Designing a minibinder for a RimI-like enzyme

How do you cover a protein surface where oily and aromatic side chains sit right beside charged ones? A binder has to shield the first kind from water while leaving the second with either water or a polar partner. That is the problem posed by this site on a ribosomal protein S18 acetylase RimI-like enzyme from Pseudoclavibacter.

Target sequence: MTSALTVRRLDVTSAEVSEVLDALDGEYRARYREFYKNDIAAYPLTDFIAPDGAFVGILDGDLLVAAGAIRRYDETTAEVKRMWTRDSHRRRGLAQRVLRELDTAAGELGYTRIFLTTGSRQPEAVALYRASGFEGGERRIPEFDLPVFAFEKPVSTAPTADPLRH

Starting minibinder, 80 residues: MKRKRRVAIWVPSGEEGAAFLKLLKKKLEEYFKEKGATTTVRIGSDPDFDPDSDFDYDYVEFEVDEEDEKINFLLEYFYI

Folding the sequences together gives this model.
Amino acid sequence: MTSALTVRRLDVTSAEVSEVLDALDGEYRARYREFYKNDIAAYPLTDFIAPDGAFVGILDGDLLVAAGAIRRYDETTAEVKRMWTRDSHRRRGLAQRVLRELDTAAGELGYTRIFLTTGSRQPEAVALYRASGFEGGERRIPEFDLPVFAFEKPVSTAPTADPLRH
Amino acid sequence: MKRKRRVAIWVPSGEEGAAFLKLLKKKLEEYFKEKGATTTVRIGSDPDFDPDSDFDYDYVEFEVDEEDEKINFLLEYFYI
Repeated sequence: MTSALTVRRLDVTSAEVSEVLDALDGEYRARYREFYKNDIAAYPLTDFIAPDGAFVGILDGDLLVAAGAIRRYDETTAEVKRMWTRDSHRRRGLAQRVLRELDTAAGELGYTRIFLTTGSRQPEAVALYRASGFEGGERRIPEFDLPVFAFEKPVSTAPTADPLRH
Repeated sequence: MKRKRRVAIWVPSGEEGAAFLKLLKKKLEEYFKEKGATTTVRIGSDPDFDPDSDFDYDYVEFEVDEEDEKINFLLEYFYI
């Protein structure tokens, strides 16, 4: 009971991934209301399997409590998607732990960079990414010449510094 | 029959957010004017967008053709 947290690579067809996607869909419907455009379905599940991506979860015993995924952004860059933490386990550093595991997965898949955007500029998300070693900066959207916050980091080159790898 | 849809883009309230939304509104209105559209871009406040956050959010809202590729590309940066 005391050290029940485990990290797993999730099969995208698993009940665990279905639970994450259903939870995110519910959150998005509540947040975006009449503006929701079914964003969960916009990225096919095959984006989140090898060799293009991965889906990672943290379990407390049998209960999935946090998750996240990467997909191909370009030949050398993976993009973070589907970050989720169960309400009962928020504010316990699990999102940072998921990002570390996604860094490991990205390196195994051959990527050299990890990328994401925070289009809504949510301060809590910005704080998480900075605490996780991402560098934030303005990036121009090509079509409109608009500044957005994008966060990037190189994939870690020091795997022996990750004590939770196993 | 959904040739048009309502879309919105949110940012946290505050000086930086207000400046960004004014810029975004200007860019969108320029784009729609170049297309010959009379689309109205509105700015508003949304206290219910993220109720778990310590921050309030403001937004721009407009209607757009569902097939507008440039707008669909733009939205990929903001919908999460």

All structures and binding outcomes here are computed, and none has been checked by experiment. Each variant is made from the template, meaning the best design so far.

Variant 1. Y31H replaces a tyrosine in the binder's first helix that rests against target Phe144. Predicted binding is unchanged. Histidine still meets Phe144, so a smaller flat ring seems sufficient, although contacts elsewhere with target Gln122 and Glu124 disappear.

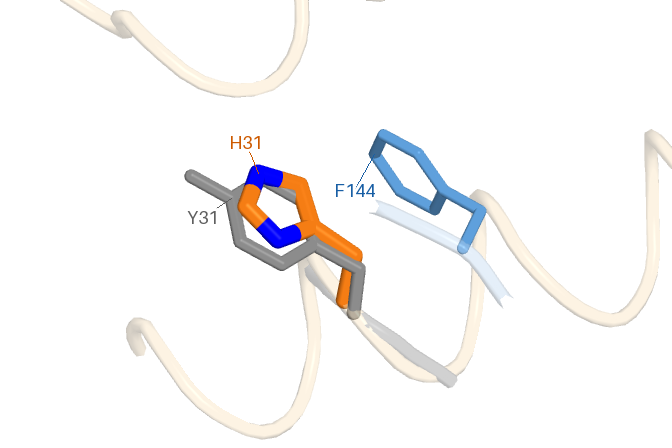
Y31H beside target Phe144, with the old binder overlaid on the new pose, the old side chain gray, the new one orange and the target blue. The close-ups each come from a single predicted structure, whose polar contacts are dashed; some don't hold up in repeat predictions, and the text doesn't count them.

Variant 2. K70R alters a second-helix lysine that touches target Glu143 and Phe144 and hydrogen-bonds to the Glu143 backbone. The prediction stays about level. Arginine keeps only the Phe144 contact, suggesting that the hydrogen bond is dispensable.

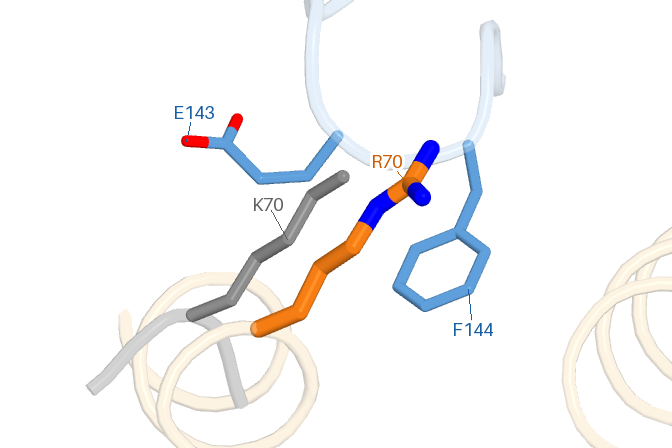
K70R with target Glu143 and Phe144.

Variant 3. L28P and F55L change a first-helix leucine touching target Phe144 and a loop phenylalanine touching target Pro123. The pair is predicted to weaken binding greatly. No reliable bound arrangement emerges. Proline may disrupt the helix, but the missing phenylalanine ring could also matter.

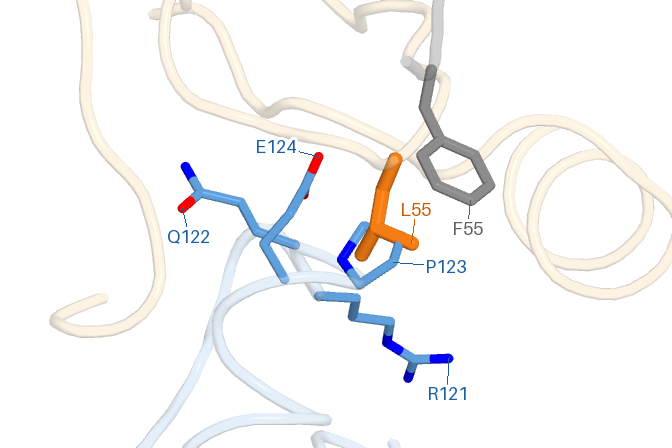
F55L overlaid on the template's pose, near target Arg121, Gln122, Pro123 and Glu124.

Variant 4. R5D reverses the charge of a first-strand arginine lying against target Lys37, which is also positive. Predicted binding holds steady. Asp5 forms a salt bridge with Lys37, perhaps earning little because water screens surface charges.

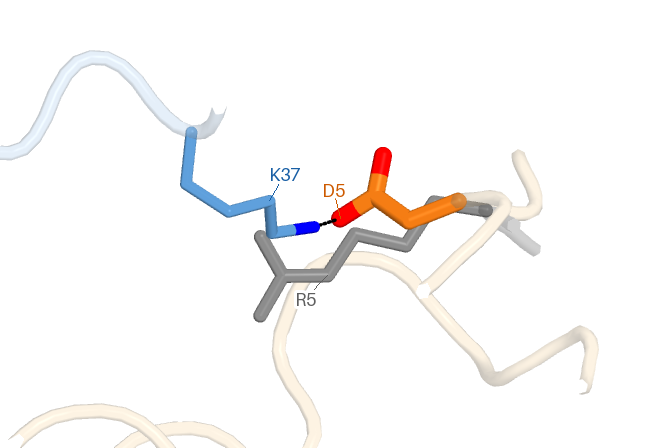
R5D next to target Lys37.

Variant 5. Y31I puts a branched aliphatic side chain in place of the tyrosine on target Phe144. The result is a large predicted loss, and the binder can no longer be placed with confidence. Since histidine is tolerated here, the position probably needs a flat ring more than hydrophobicity alone.

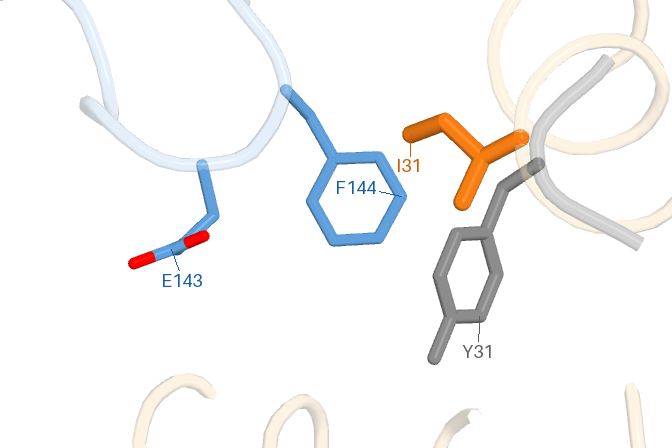
Y31I superimposed on the template's pose, with target Glu143 and Phe144.

Variant 6. L28I swaps the first-helix leucine on target Phe144 for its isomer. Predicted binding is essentially the same. Ile28 makes no lasting target contact, and binder Lys70 loses its hydrogen bond, so neither interaction appears essential.

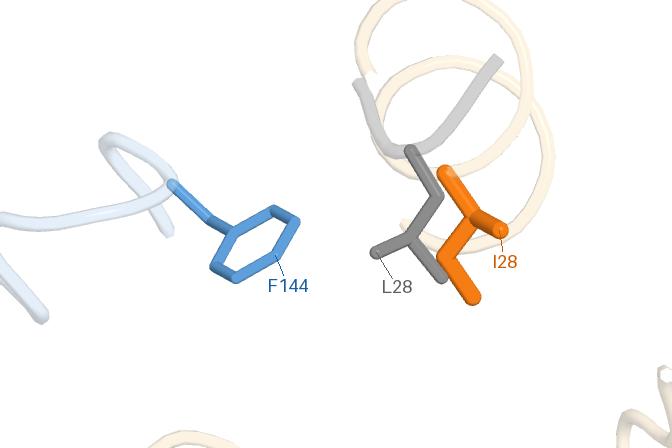
L28I and target Phe144.

Variant 7. F49L changes a loop phenylalanine lying against target Arg31 and Tyr32, while K70I replaces the lysine at target Glu143 and Phe144. Predicted binding is sharply reduced. The complex is too uncertain to show new contacts, and either replacement could be responsible.

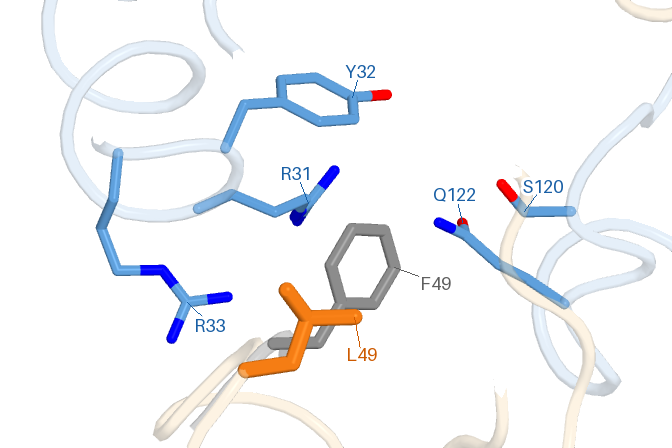
F49L overlaid on the template's pose, near target Arg31, Tyr32 and Arg33.

Variant 8. P12L replaces a first-strand proline touching target Arg121 and Pro123, and L74K a second-helix leucine touching target Phe144. Together they are predicted to diminish binding severely. The binder finds no dependable placement. Burying a charge against Phe144 is a plausible cost, though it cannot be separated from the loss of proline.

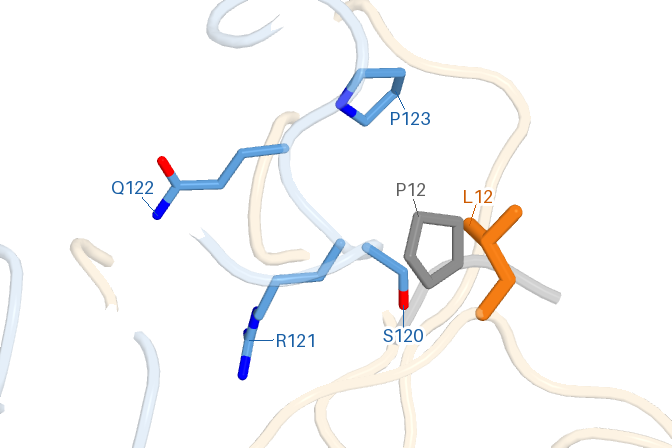
P12L with target Ser120, Arg121, Gln122 and Pro123.

Variant 9. F49E and K70Y revisit the phenylalanine on target Arg31 and Tyr32 and the lysine on target Glu143 and Phe144. This gives a predicted loss, again without a trustworthy bound structure. Both this pair and variant 7 remove the ring at position 49 and the positive charge at 70, so either feature may matter.

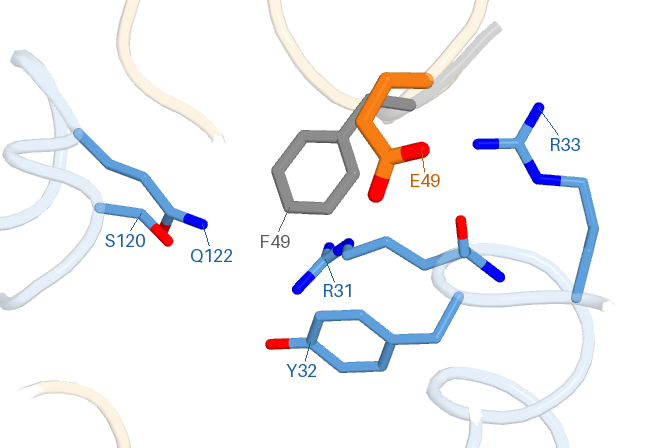
F49E superimposed on the template's pose, beside target Arg31, Tyr32 and Arg33.

Variant 10. D48L replaces a loop aspartate that only grazes target Arg33. Predicted binding is unchanged. Leucine is just as peripheral, which probably explains why such different chemistry has so little effect.

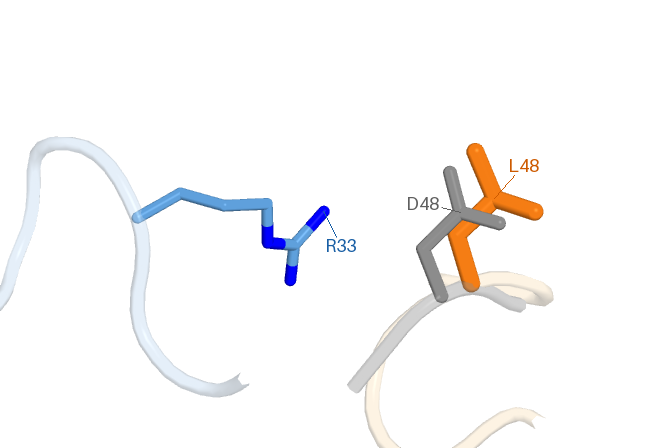
D48L near target Arg33.

Variant 11. K27R changes a first-helix lysine resting on target Leu146. There is no appreciable predicted gain or loss. Arginine keeps that contact and adds a salt bridge to target Asp145 and a hydrogen bond to the Phe144 backbone. Binder Glu16 also pairs with target Arg121, but binder Lys70 and Ile80 lose hydrogen bonds, possibly cancelling the benefit.

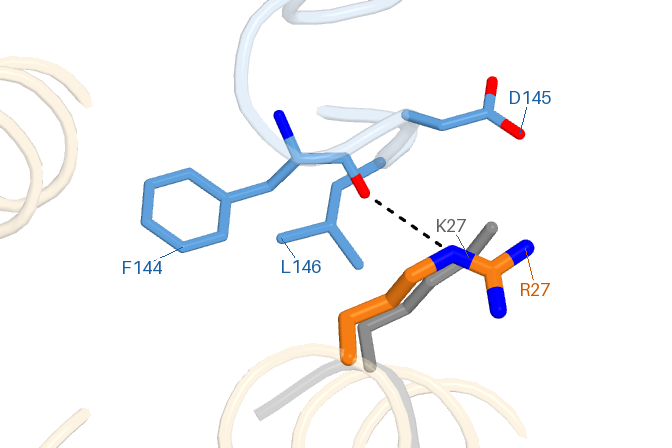
K27R with target Phe144, Asp145 and Leu146.

Variant 12. L74V shortens the second-helix leucine on target Phe144. Predicted binding stays about the same. Valine touches both Glu143 and Phe144, while binder Lys27 gains a hydrogen bond to the target backbone and Lys70 loses one. A smaller nonpolar group apparently serves.

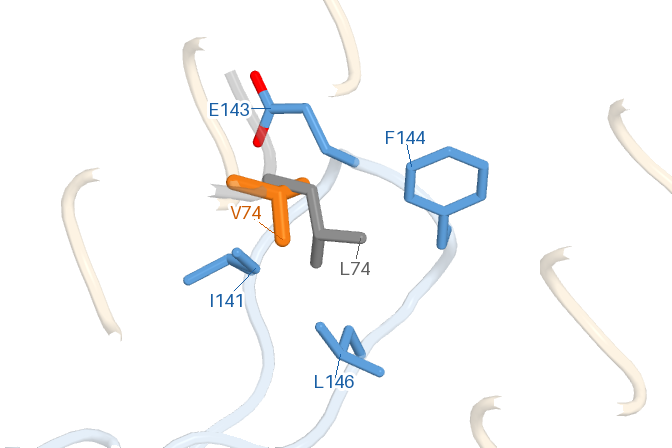
L74V among target Ile141, Glu143, Phe144 and Leu146.

Variant 13. W10Y changes a first-strand tryptophan touching target Tyr32 and Phe35, and E61R a third-strand glutamate touching Phe35. The pair is predicted to strengthen binding, and this variant succeeds the starting design as the template. Tyr10 retains Tyr32, and Arg61 lies against Phe35. Elsewhere, binder Phe73 reaches target Ala42 and Tyr43, and binder Glu76 hydrogen-bonds to the Ala42 backbone. Arginine may suit an aromatic neighbor better than glutamate does, but neither replacement is tested alone.

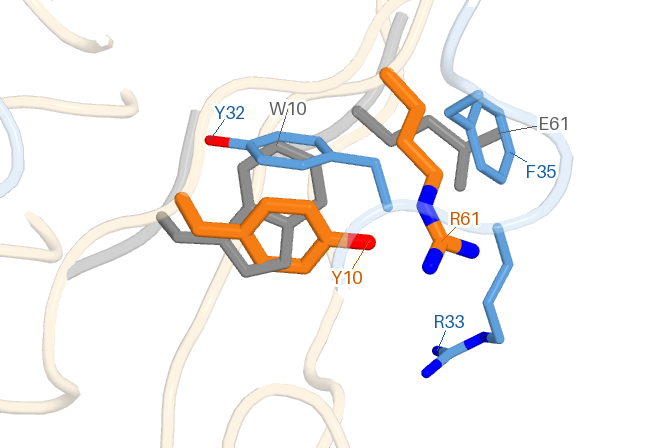
W10Y and E61R with target Tyr32, Arg33 and Phe35.

Variant 14. F73K replaces the second-helix phenylalanine now touching target Ala42, Tyr43 and Glu143. Predicted binding is improved, and the replacement joins the template. Lys73 keeps only Glu143, whose negative charge may favor it, although no salt bridge appears. Binder Val7, Glu66 and Asn72 gain contacts with target Lys37, while binder Glu76 leaves Ala42 and binder Lys27 loses a salt bridge to target Asp145.

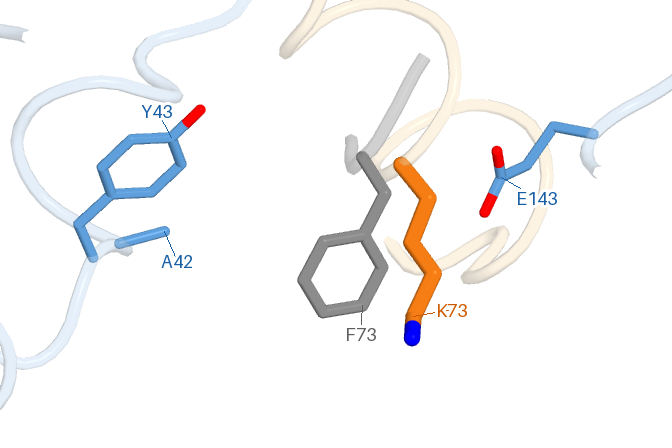
F73K beside target Ala42, Tyr43 and Glu143.

Variant 15. N72Y replaces the second-helix asparagine that hydrogen-bonds to target Lys37. It is predicted to boost binding greatly and is carried forward. Tyr72 merely brushes target Asp39, so its own contacts do not explain the gain. The effect may be indirect: salt bridges form from binder Arg5 to Asp39 and from binder Glu66 to Lys37, as several earlier Lys37 contacts fall away.

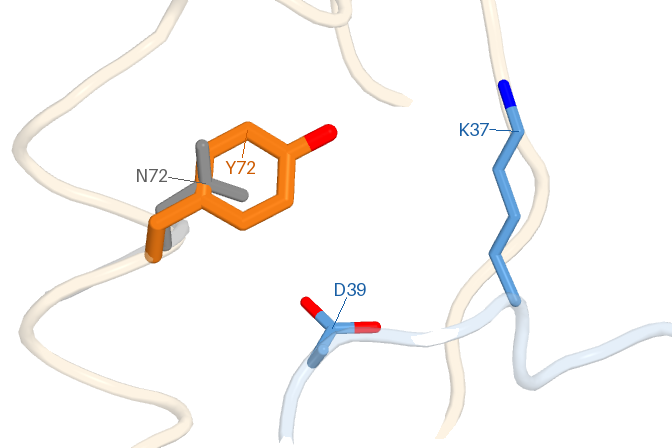
N72Y with target Lys37 and Asp39.

Variant 16. Y72R changes the tyrosine skimming target Asp39. Alongside it, Y77N replaces a second-helix tyrosine that nestles against target Thr117, Ile141 and Glu143 and hydrogen-bonds to Thr117, Gly119 and Glu143. A large predicted loss follows, so the template stays. Arg72 has no persistent partner, Asn77 keeps only Ile141 and the Gly119 backbone bond, and binder Glu76 loses its salt bridge to target Arg71. Lost packing at position 77 is a plausible cause, but position 72 has already shown its influence.

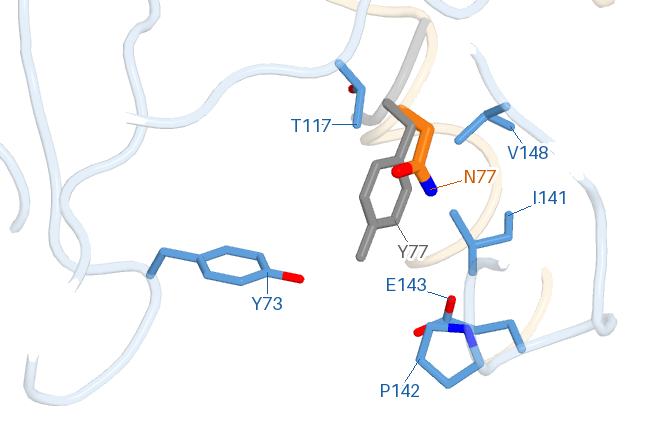
Y77N near target Thr117, Ile141 and Glu143.

The best design overall is variant 15, which carries W10Y, E61R, N72Y and F73K. Its interface is confidently modelled, and its predicted binding is greatly improved over the start.

Final sequence: MKRKRRVAIYVPSGEEGAAFLKLLKKKLEEYFKEKGATTTVRIGSDPDFDPDSDFDYDYVRFEVDEEDEKIYKLLEYFYI

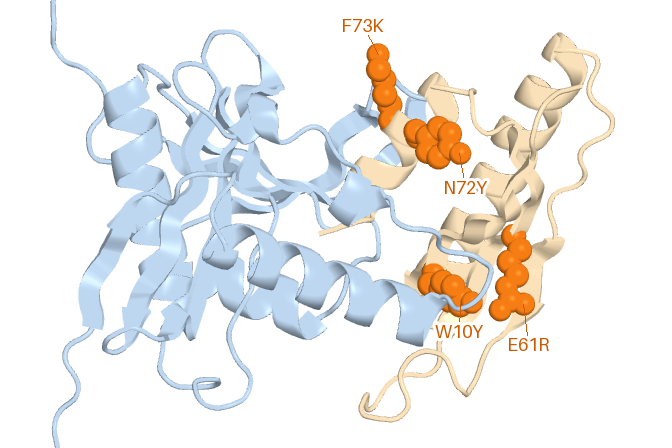
The final complex, with the target pale blue, the binder pale orange and the side chains changed from the start as orange spheres.

The predictions favor a binder that surrounds target Phe144 and Leu146 with nonpolar surface. Binder Phe20, Leu23 and Leu24 cover Leu146, while Leu28, Tyr31, Lys70, Ile71 and Leu74 gather around Phe144. Position 31 appears to need a flat ring, whereas 27, 28, 70 and 74 accept conservative replacements. Target Tyr32 and Phe35 form another aromatic patch, met by binder Phe49 and the jointly favored Tyr10 and Arg61.

In the binder's second helix, the predictions favor tyrosine at 72 and lysine at 73, with Tyr77 and the terminal Tyr79 and Ile80 supplying packing and backbone hydrogen bonds. Binder Arg5, Asp46, Asp50, Glu66 and Glu76 meet opposite charges, although an added salt bridge does not guarantee a predicted gain.

The clearest thing to avoid is isoleucine at binder position 31. Proline at 28, lysine at 74, and losing Pro12, the charge at 70 or the rings at 49, 55, 72 and 77 also look risky, though each of those predicted losses comes from a pair of replacements.